# A nanobody against the tryptophan loop of a putative integrase

The most distinctive residue at this site was a tryptophan, set in a loop between helical stretches, with aspartates and tyrosines nearby. It belonged to our target, a putative integrase, and the binder facing it was a nanobody.

The target sequence was: MEAIYLNDWAKTNWGLALLKDDFQIRGDELKDVEILLASYTYDSCEGDAFVLFRKDGKLYEVNGSHCSCFGLEGQWKPDETNIEVLEHRLTQGALGIGGWHDEIDVFRSELIKVLNELKEGK

The nanobody started as: QLQLVESGGGLVQAGGSLRLSCTASGSVRLMGWFRQGPGKEREFVASISVRNGTIYYVDSVKGRFTISRDNAKNTLYLQMNSLKSEDTAVYYCAAIPDKRPNNFAHWGKGTRVTVSS

In silico complex, binder last:
Amino acid sequence: MEAIYLNDWAKTNWGLALLKDDFQIRGDELKDVEILLASYTYDSCEGDAFVLFRKDGKLYEVNGSHCSCFGLEGQWKPDETNIEVLEHRLTQGALGIGGWHDEIDVFRSELIKVLNELKEGK
Amino acid sequence: QLQLVESGGGLVQAGGSLRLSCTASGSVRLMGWFRQGPGKEREFVASISVRNGTIYYVDSVKGRFTISRDNAKNTLYLQMNSLKSEDTAVYYCAAIPDKRPNNFAHWGKGTRVTVSS
């Protein structure tokens, strides 16, 4: 399954190299990590990031946010998750949605695709 | 505004070495090399973070290529050893500027590398 990079991470072919720089990852924190979906929106020194990855057969998410120009430094803190939890947040919450009236699809549609592929055994 | 000037391409026999250089005219946060072989899409080769020195290589060049940077000269290097015919490509210097948005990659004109049997 090919990694999906969205928003500010999508506009170059740099992929993982740009994600690592934005989080300032220096160690082996990405060893054996399979990025599934990564989205970073940045505007006027404010930003929000979501990363879904797989490692050792388990799913993890990273959530970052900032309201200053320092960005995502020090915010690479994975939490284990699963398909059911993510689907609940997609259907009953606002996961992947932005805008004043929840009108902007930030990564919702792509996350649904990724979860469907995972359910198919990919 | 940001300009990237590559040099060092040429013709070399398989097993040989070349060193590519790229000088940036302004402040950057990431620099790297991409290449485009005949009939292929442009692919990532290697990158170096200007701020912390973190290096990343595509698997096909690990152990053969070395990326480095001279901060005083604002110059990026790619040392290419043990060259193979599949390394034949136009090599592009690329950079992400320091200023936001960081999603605007800048590209050099490219320098051609040809590896003969």

All structures and binding effects here were predicted by computation, and none should be taken as an experimental finding. Numbering ran sequentially along each chain, without an antibody scheme. A script chose the mutations and made each variant from the best design so far, which I'll call the incumbent.

## Around Trp14 and the neighbouring helices

In terms of predicted binding, A94I was a step backward from the starting design. The binder's Ala94, at the base of CDR3, had rested against the target's Trp14, and with isoleucine there the nanobody could not be placed reliably. Probably a methyl group fitted beside that ring where a larger, branched side chain did not.

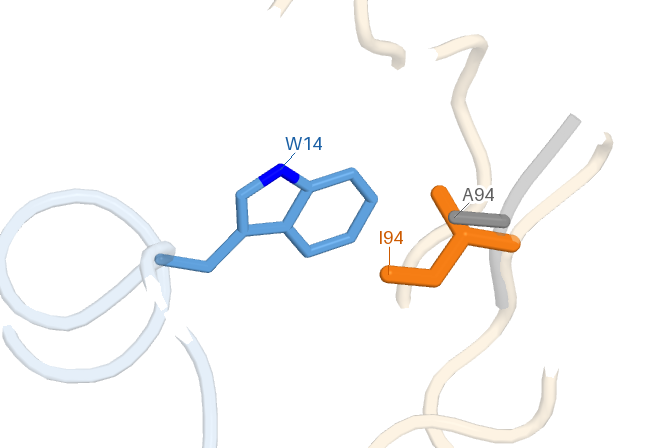
A94I beside target Trp14, with the old side chain gray, the new one orange and the target blue. Here and below, any dashes link polar atoms that lie close in one sampled model; the text follows the consensus of the predictions, so the two can differ.

N103R had essentially no effect on modelled binding. In CDR3, Asn103 had only grazed the target's Asp8 and Thr12. Arginine lay against Asp8, hydrogen-bonded to Tyr40 and formed a salt bridge with Asp22. But the binder's Arg100 lost its own hold on target Asp22 and Tyr42, so the changes may have cancelled. The starting design stayed.

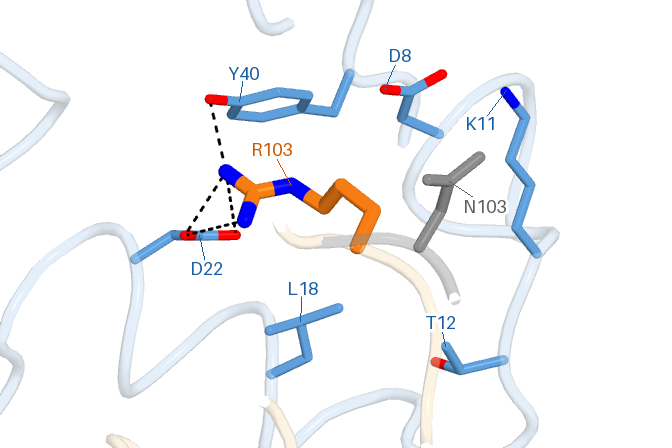
N103R among target Asp8, Thr12, Asp22 and Tyr40.

What S49K did to predicted binding was weaken it. Ser49, in the binder's CDR2, had hydrogen-bonded to the target's Asp21. You might expect lysine to suit an aspartate, but no dependable complex emerged, suggesting too little room for so long a side chain.

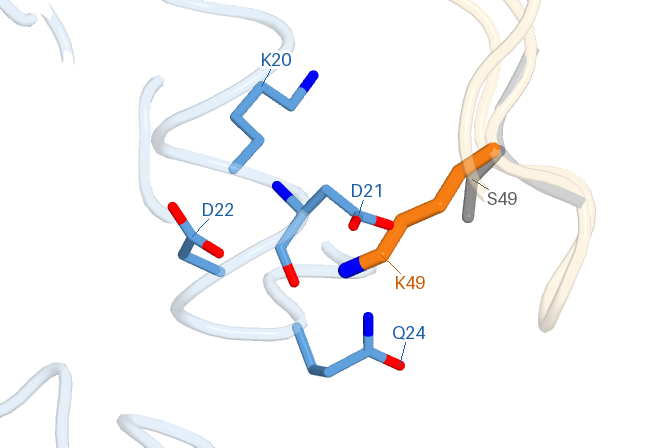
S49K laid onto the earlier pose, near target Lys20, Asp21, Asp22 and Gln24.

Binding-wise, the I55T variant was predicted to be greatly improved, and it became the incumbent. Ile55, at the end of CDR2, had made no lasting contact, and threonine merely brushed the target's Lys20. Meanwhile, the binder's Arg51 exchanged its bonds to target Asp21 for a hydrogen bond to Gln24. These contacts did not explain so large a gain.

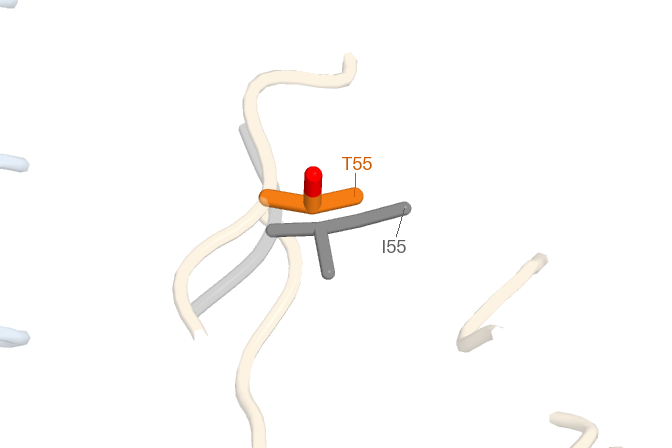
I55T, with no target residue close enough to be drawn.

For computed binding, P101R+N103R+A105T was a long step backward from the incumbent. In CDR3, Pro101 had skimmed the target's Tyr42, while Asn103 and Ala105 had leaned on its Lys11 and Thr12. The variant found no convincing position on the target, and I couldn't assign that to any one mutation.

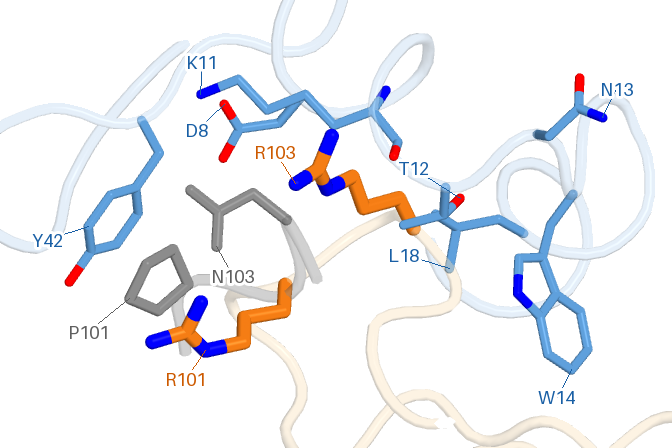
N103R and P101R laid onto the earlier pose, near target Asp8, Lys11, Trp14 and Tyr42.

R29T+I96L+N103R weakened predicted binding. In CDR3, Leu96 reached the target's Thr12 and Leu18 as well as Trp14, and Arg103 left target Lys11 to pair with Asp8 and Asp22. In CDR1, however, Thr29 could not replace Arg29's salt bridges to target Asp21 and Asp22. That loss may have outweighed the new contacts.

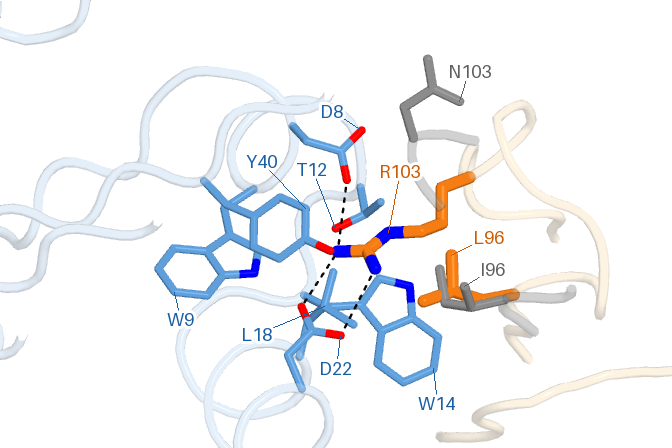
N103R and I96L with target Asp8, Thr12, Trp14, Leu18 and Asp22.

## The faces opposite CDR2 and CDR3

What S47M did to modelled binding was weaken it severely. The binder's Ser47, just before CDR2, had sat in light contact with the target's Trp14 and Ala17. Methionine left the nanobody without a trustworthy placement, perhaps because the gap was too narrow for it.

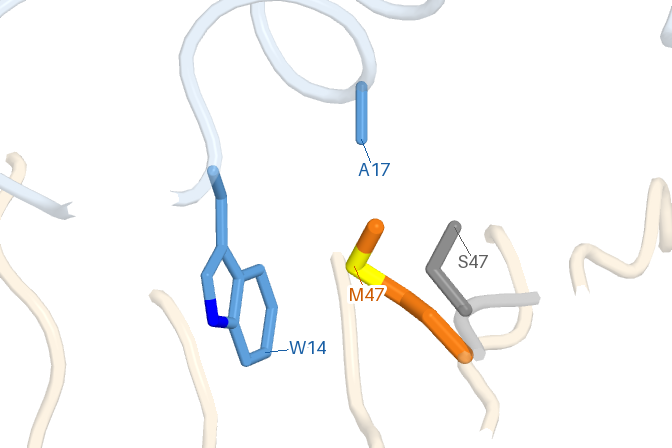
S47M beside target Trp14 and Ala17.

Binding-wise, the N52I+N103R+A105S variant was heavily impaired in the prediction. The binder's Asn52 had hydrogen-bonded to the target's Gln24 and Arg26, while Asn103 and Ala105 had met target Lys11 and Thr12. Losing the amide at 52 could have contributed, but with no reliable structure the causes stayed entangled.

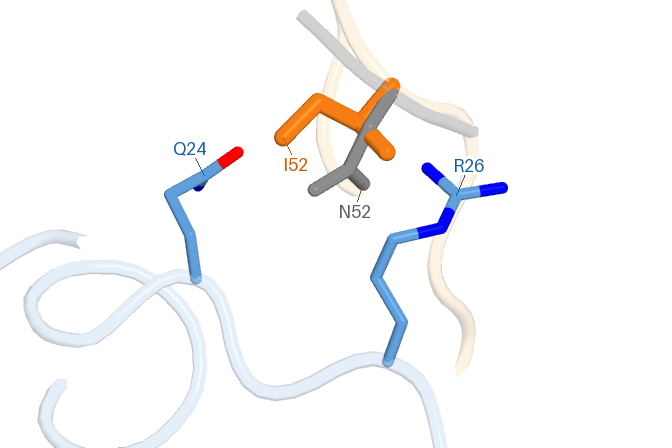
N52I laid onto the earlier pose, beside target Gln24 and Arg26.

In terms of predicted binding, T54S+I96F+N103R was a large improvement, and this variant, still carrying I55T, became the incumbent. Ser54 hydrogen-bonded to the target's Lys20, which threonine had only brushed. Phe96 spread across target Thr12, Trp14 and Leu18, where isoleucine had met just Trp14. Arg103 left target Lys11, formed salt bridges with Asp8 and Asp22, and lay against Tyr40 and Tyr42.

Elsewhere in the binder, Arg100 moved from target Tyr42 to Cys45, Arg51 lost its hydrogen bond to Gln24, and Ala105 left Thr12. An aromatic ring on a hydrophobic patch and a positive charge between acids both made chemical sense, but the credit belonged to the combination.

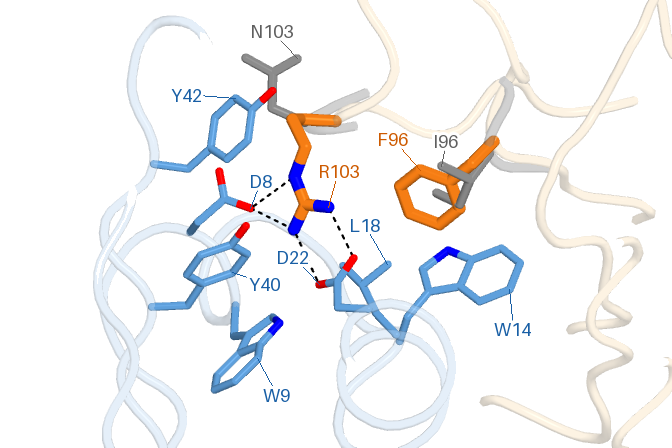
N103R and I96F, with the old binder laid onto the new pose, among target Asp8, Trp14, Leu18, Asp22, Tyr40 and Tyr42.

## The hydrophobic patch and its rim

F96L sharply weakened computed binding. Leucine still touched the target's Trp14 and Leu18 but fell short of Thr12, and the binder's Arg100 slipped off target Cys45. This variant isolated position 96, and it suggested that the broad ring supplied something a smaller aliphatic group could not.

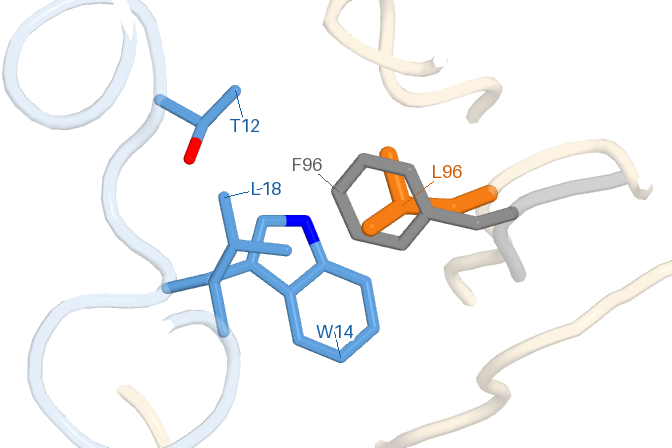
F96L against target Thr12, Trp14 and Leu18.

What S47I+F96M+R100L did to predicted binding was weaken it greatly. It removed the ring from the target's Trp14 patch, replaced the arginine lying on target Cys45 and Cys69, and enlarged the binder's Ser47. No credible complex resulted. Crowding at 47 and loss of the ring both fitted earlier results, though neither was isolated here.

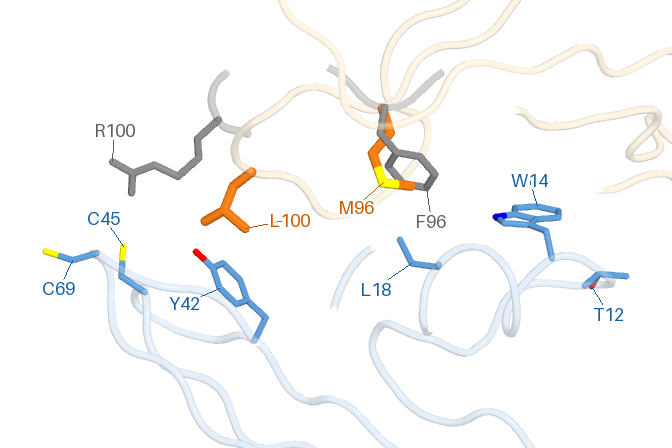
F96M and R100L with target Trp14, Leu18, Tyr42, Cys45 and Cys69.

As for binding, the G32Y+R51S+Y56R variant was modelled as badly impaired. The binder's Gly32 had lain close to target Trp14, Arg51 had paired with target Glu73, and Tyr56 had covered target Leu16 and Ala17. The variant's placement was uncertain. Added bulk, a lost salt bridge or a charge on a nonpolar surface could each have been responsible.

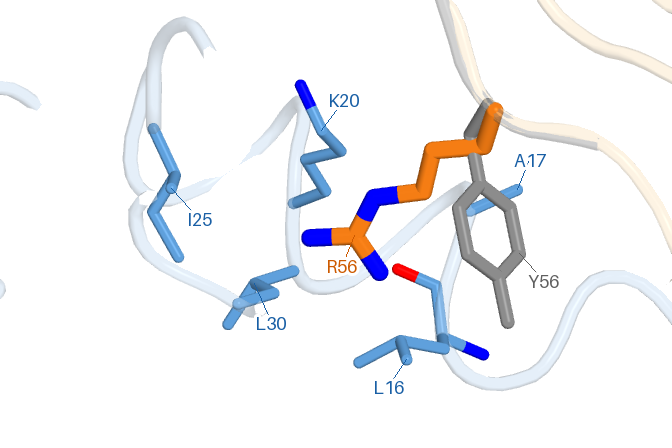
Y56R laid onto the earlier pose, near target Leu16, Ala17, Lys20 and Ile25.

In terms of expected binding, R29T alone was a step backward from the incumbent. The salt bridges to the target's Asp21 and Asp22 gave way to a faint touch on Asp21, and the binder's Arg100 lost target Cys45. Those acids apparently favored a long, positive partner, which supported our reading of R29T+I96L+N103R.

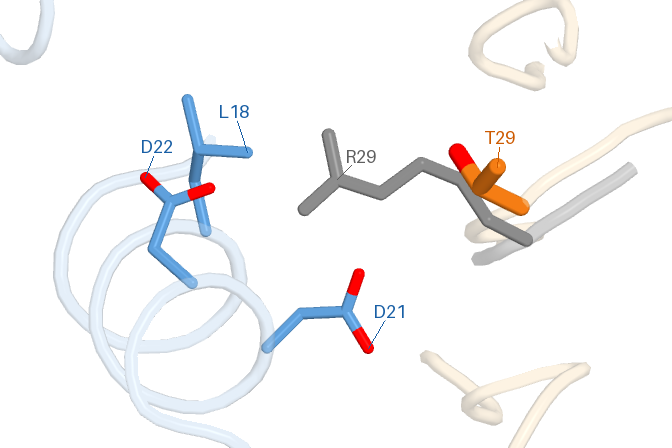
R29T beside target Leu18, Asp21 and Asp22.

A95V markedly weakened predicted binding. At the base of CDR3, alanine and valine alike scarcely reached the target's Trp14. The binder's Arg103 gained packing against target Asp8 and its Arg100 left Cys45, which hardly explained the size of the loss. Valine may have disturbed how the loop sat.

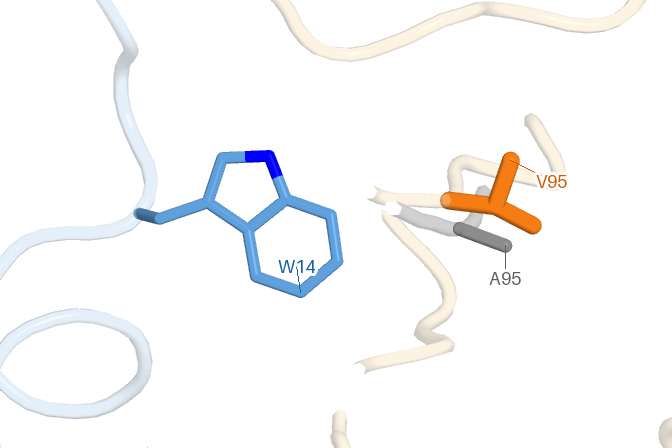
A95V near target Trp14.

## The aspartates and the Gln24 loop

What R29N+Y56F+R103K did to computed binding was weaken it substantially. Phe56 kept tyrosine's contacts with the target's Leu16 and Ala17. Lys103 retained the salt bridge to target Asp22 but lost the one to Asp8, making a backbone hydrogen bond there instead. Asn29 barely reached target Asp21. Poorer charge pairing seemed the likely cause, though the mutations' shares were unknown.

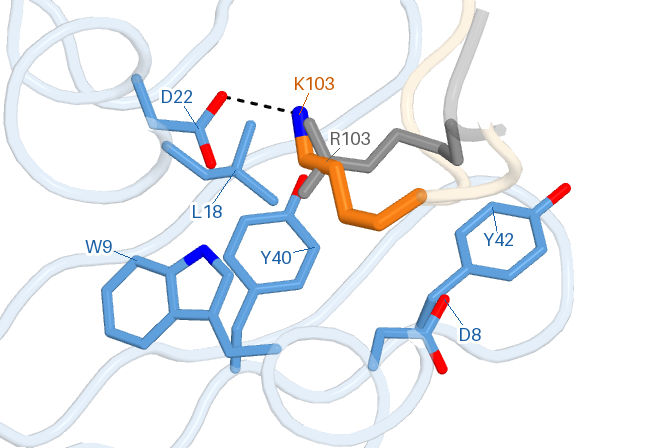
R103K among target Asp8, Leu18, Asp22, Tyr40 and Tyr42.

Binding-wise, the S49N variant was predicted to be strongly impaired. Asparagine preserved the hydrogen bond to the target's Asp21 but lost the one to Gln24. The binder's Arg29 also let go of target Asp22, and its Arg51 of Gln24 and Glu73. As with lysine, a larger residue seemed not to fit this polar cluster.

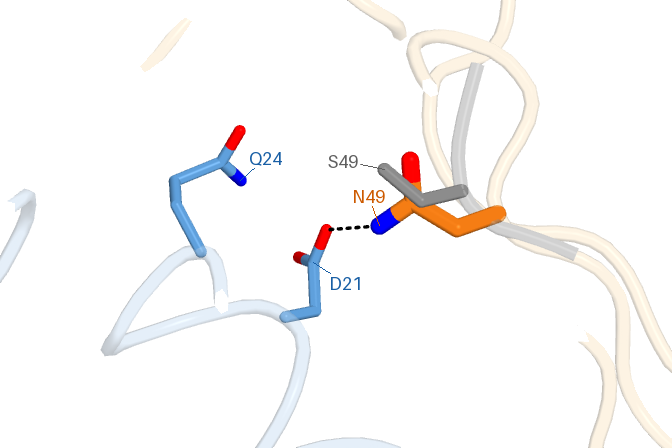
S49N beside target Asp21 and Gln24.

For modelled binding, N52I by itself was a step back from the incumbent. Asn52 had hydrogen-bonded to the target's Gln24 and rested on Arg26, whereas isoleucine simply lay against Gln24. A new backbone hydrogen bond between the binder's Thr55 and target Lys20 apparently did not make up for the missing amide.

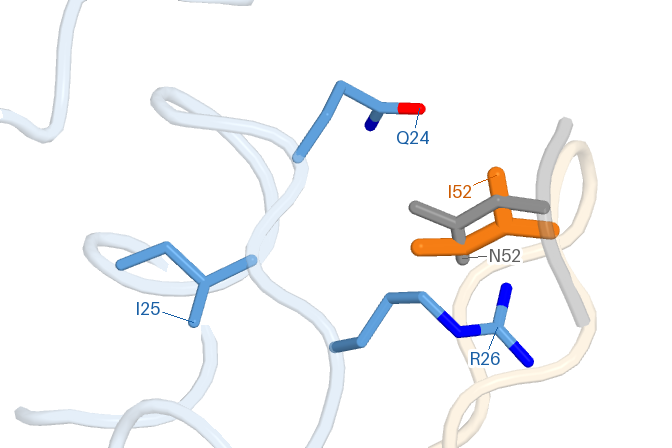
N52I with target Gln24, Ile25 and Arg26.

R103Y weakened predicted binding. Tyrosine fitted against the target's Asp8, Leu18, Tyr40 and Tyr42 and hydrogen-bonded to Asp22, but a neutral ring could not keep arginine's salt bridges. The binder's Arg51 regained its hydrogen bond to target Gln24, while Arg100 lost Cys45. Broad packing seemed a poor substitute for charge here.

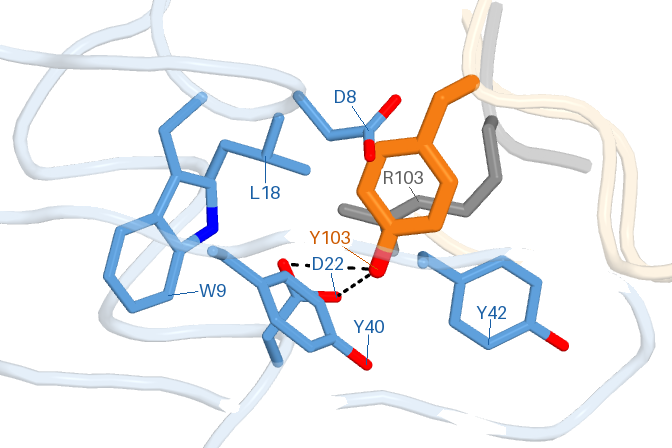
R103Y among target Asp8, Leu18, Asp22, Tyr40 and Tyr42.

## The whole interface

The best design overall carried T54S+I55T+I96F+N103R and was predicted to bind far better than the start, with a confidently modelled interface.

Its sequence was: QLQLVESGGGLVQAGGSLRLSCTASGSVRLMGWFRQGPGKEREFVASISVRNGSTYYVDSVKGRFTISRDNAKNTLYLQMNSLKSEDTAVYYCAAFPDKRPNRFAHWGKGTRVTVSS

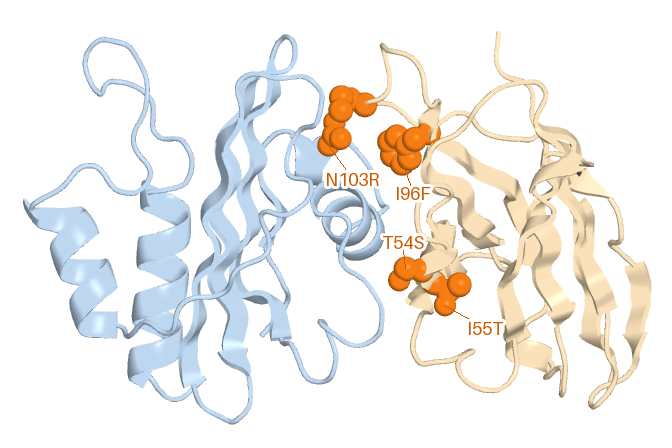
The final complex, with the target pale blue, the binder pale orange and the side chains changed by T54S+I55T+I96F+N103R as orange spheres.

So what did this target want from a binder? Around its Trp14 and Leu18, the predictions favored a close hydrophobic fit, with an aromatic ring at binder position 96 alongside Leu30 and Phe34. The binder's Tyr56 extended that cover to target Leu16 and Ala17. Positions 47, 94 and 95, close to the tryptophan, did best when small.

Facing the target's Asp8, Asp21 and Asp22, the predictions favored arginines at binder positions 29 and 103, although Arg103 brought no gain when added alone to the starting design. Along target Lys20, Asp21 and Gln24, they favored the binder's short hydrogen-bonding side chains, Ser49 and Asn52, with Ser54 arriving only as part of a combination. Threonine was much preferred to isoleucine at 55, for reasons the contacts left open.

The things to avoid, by these predictions, were extra bulk at binder positions 47, 49, 94 and 95, an aliphatic replacement for the ring at 96 or the amide at 52, and neutral side chains where the arginines met the target's aspartates.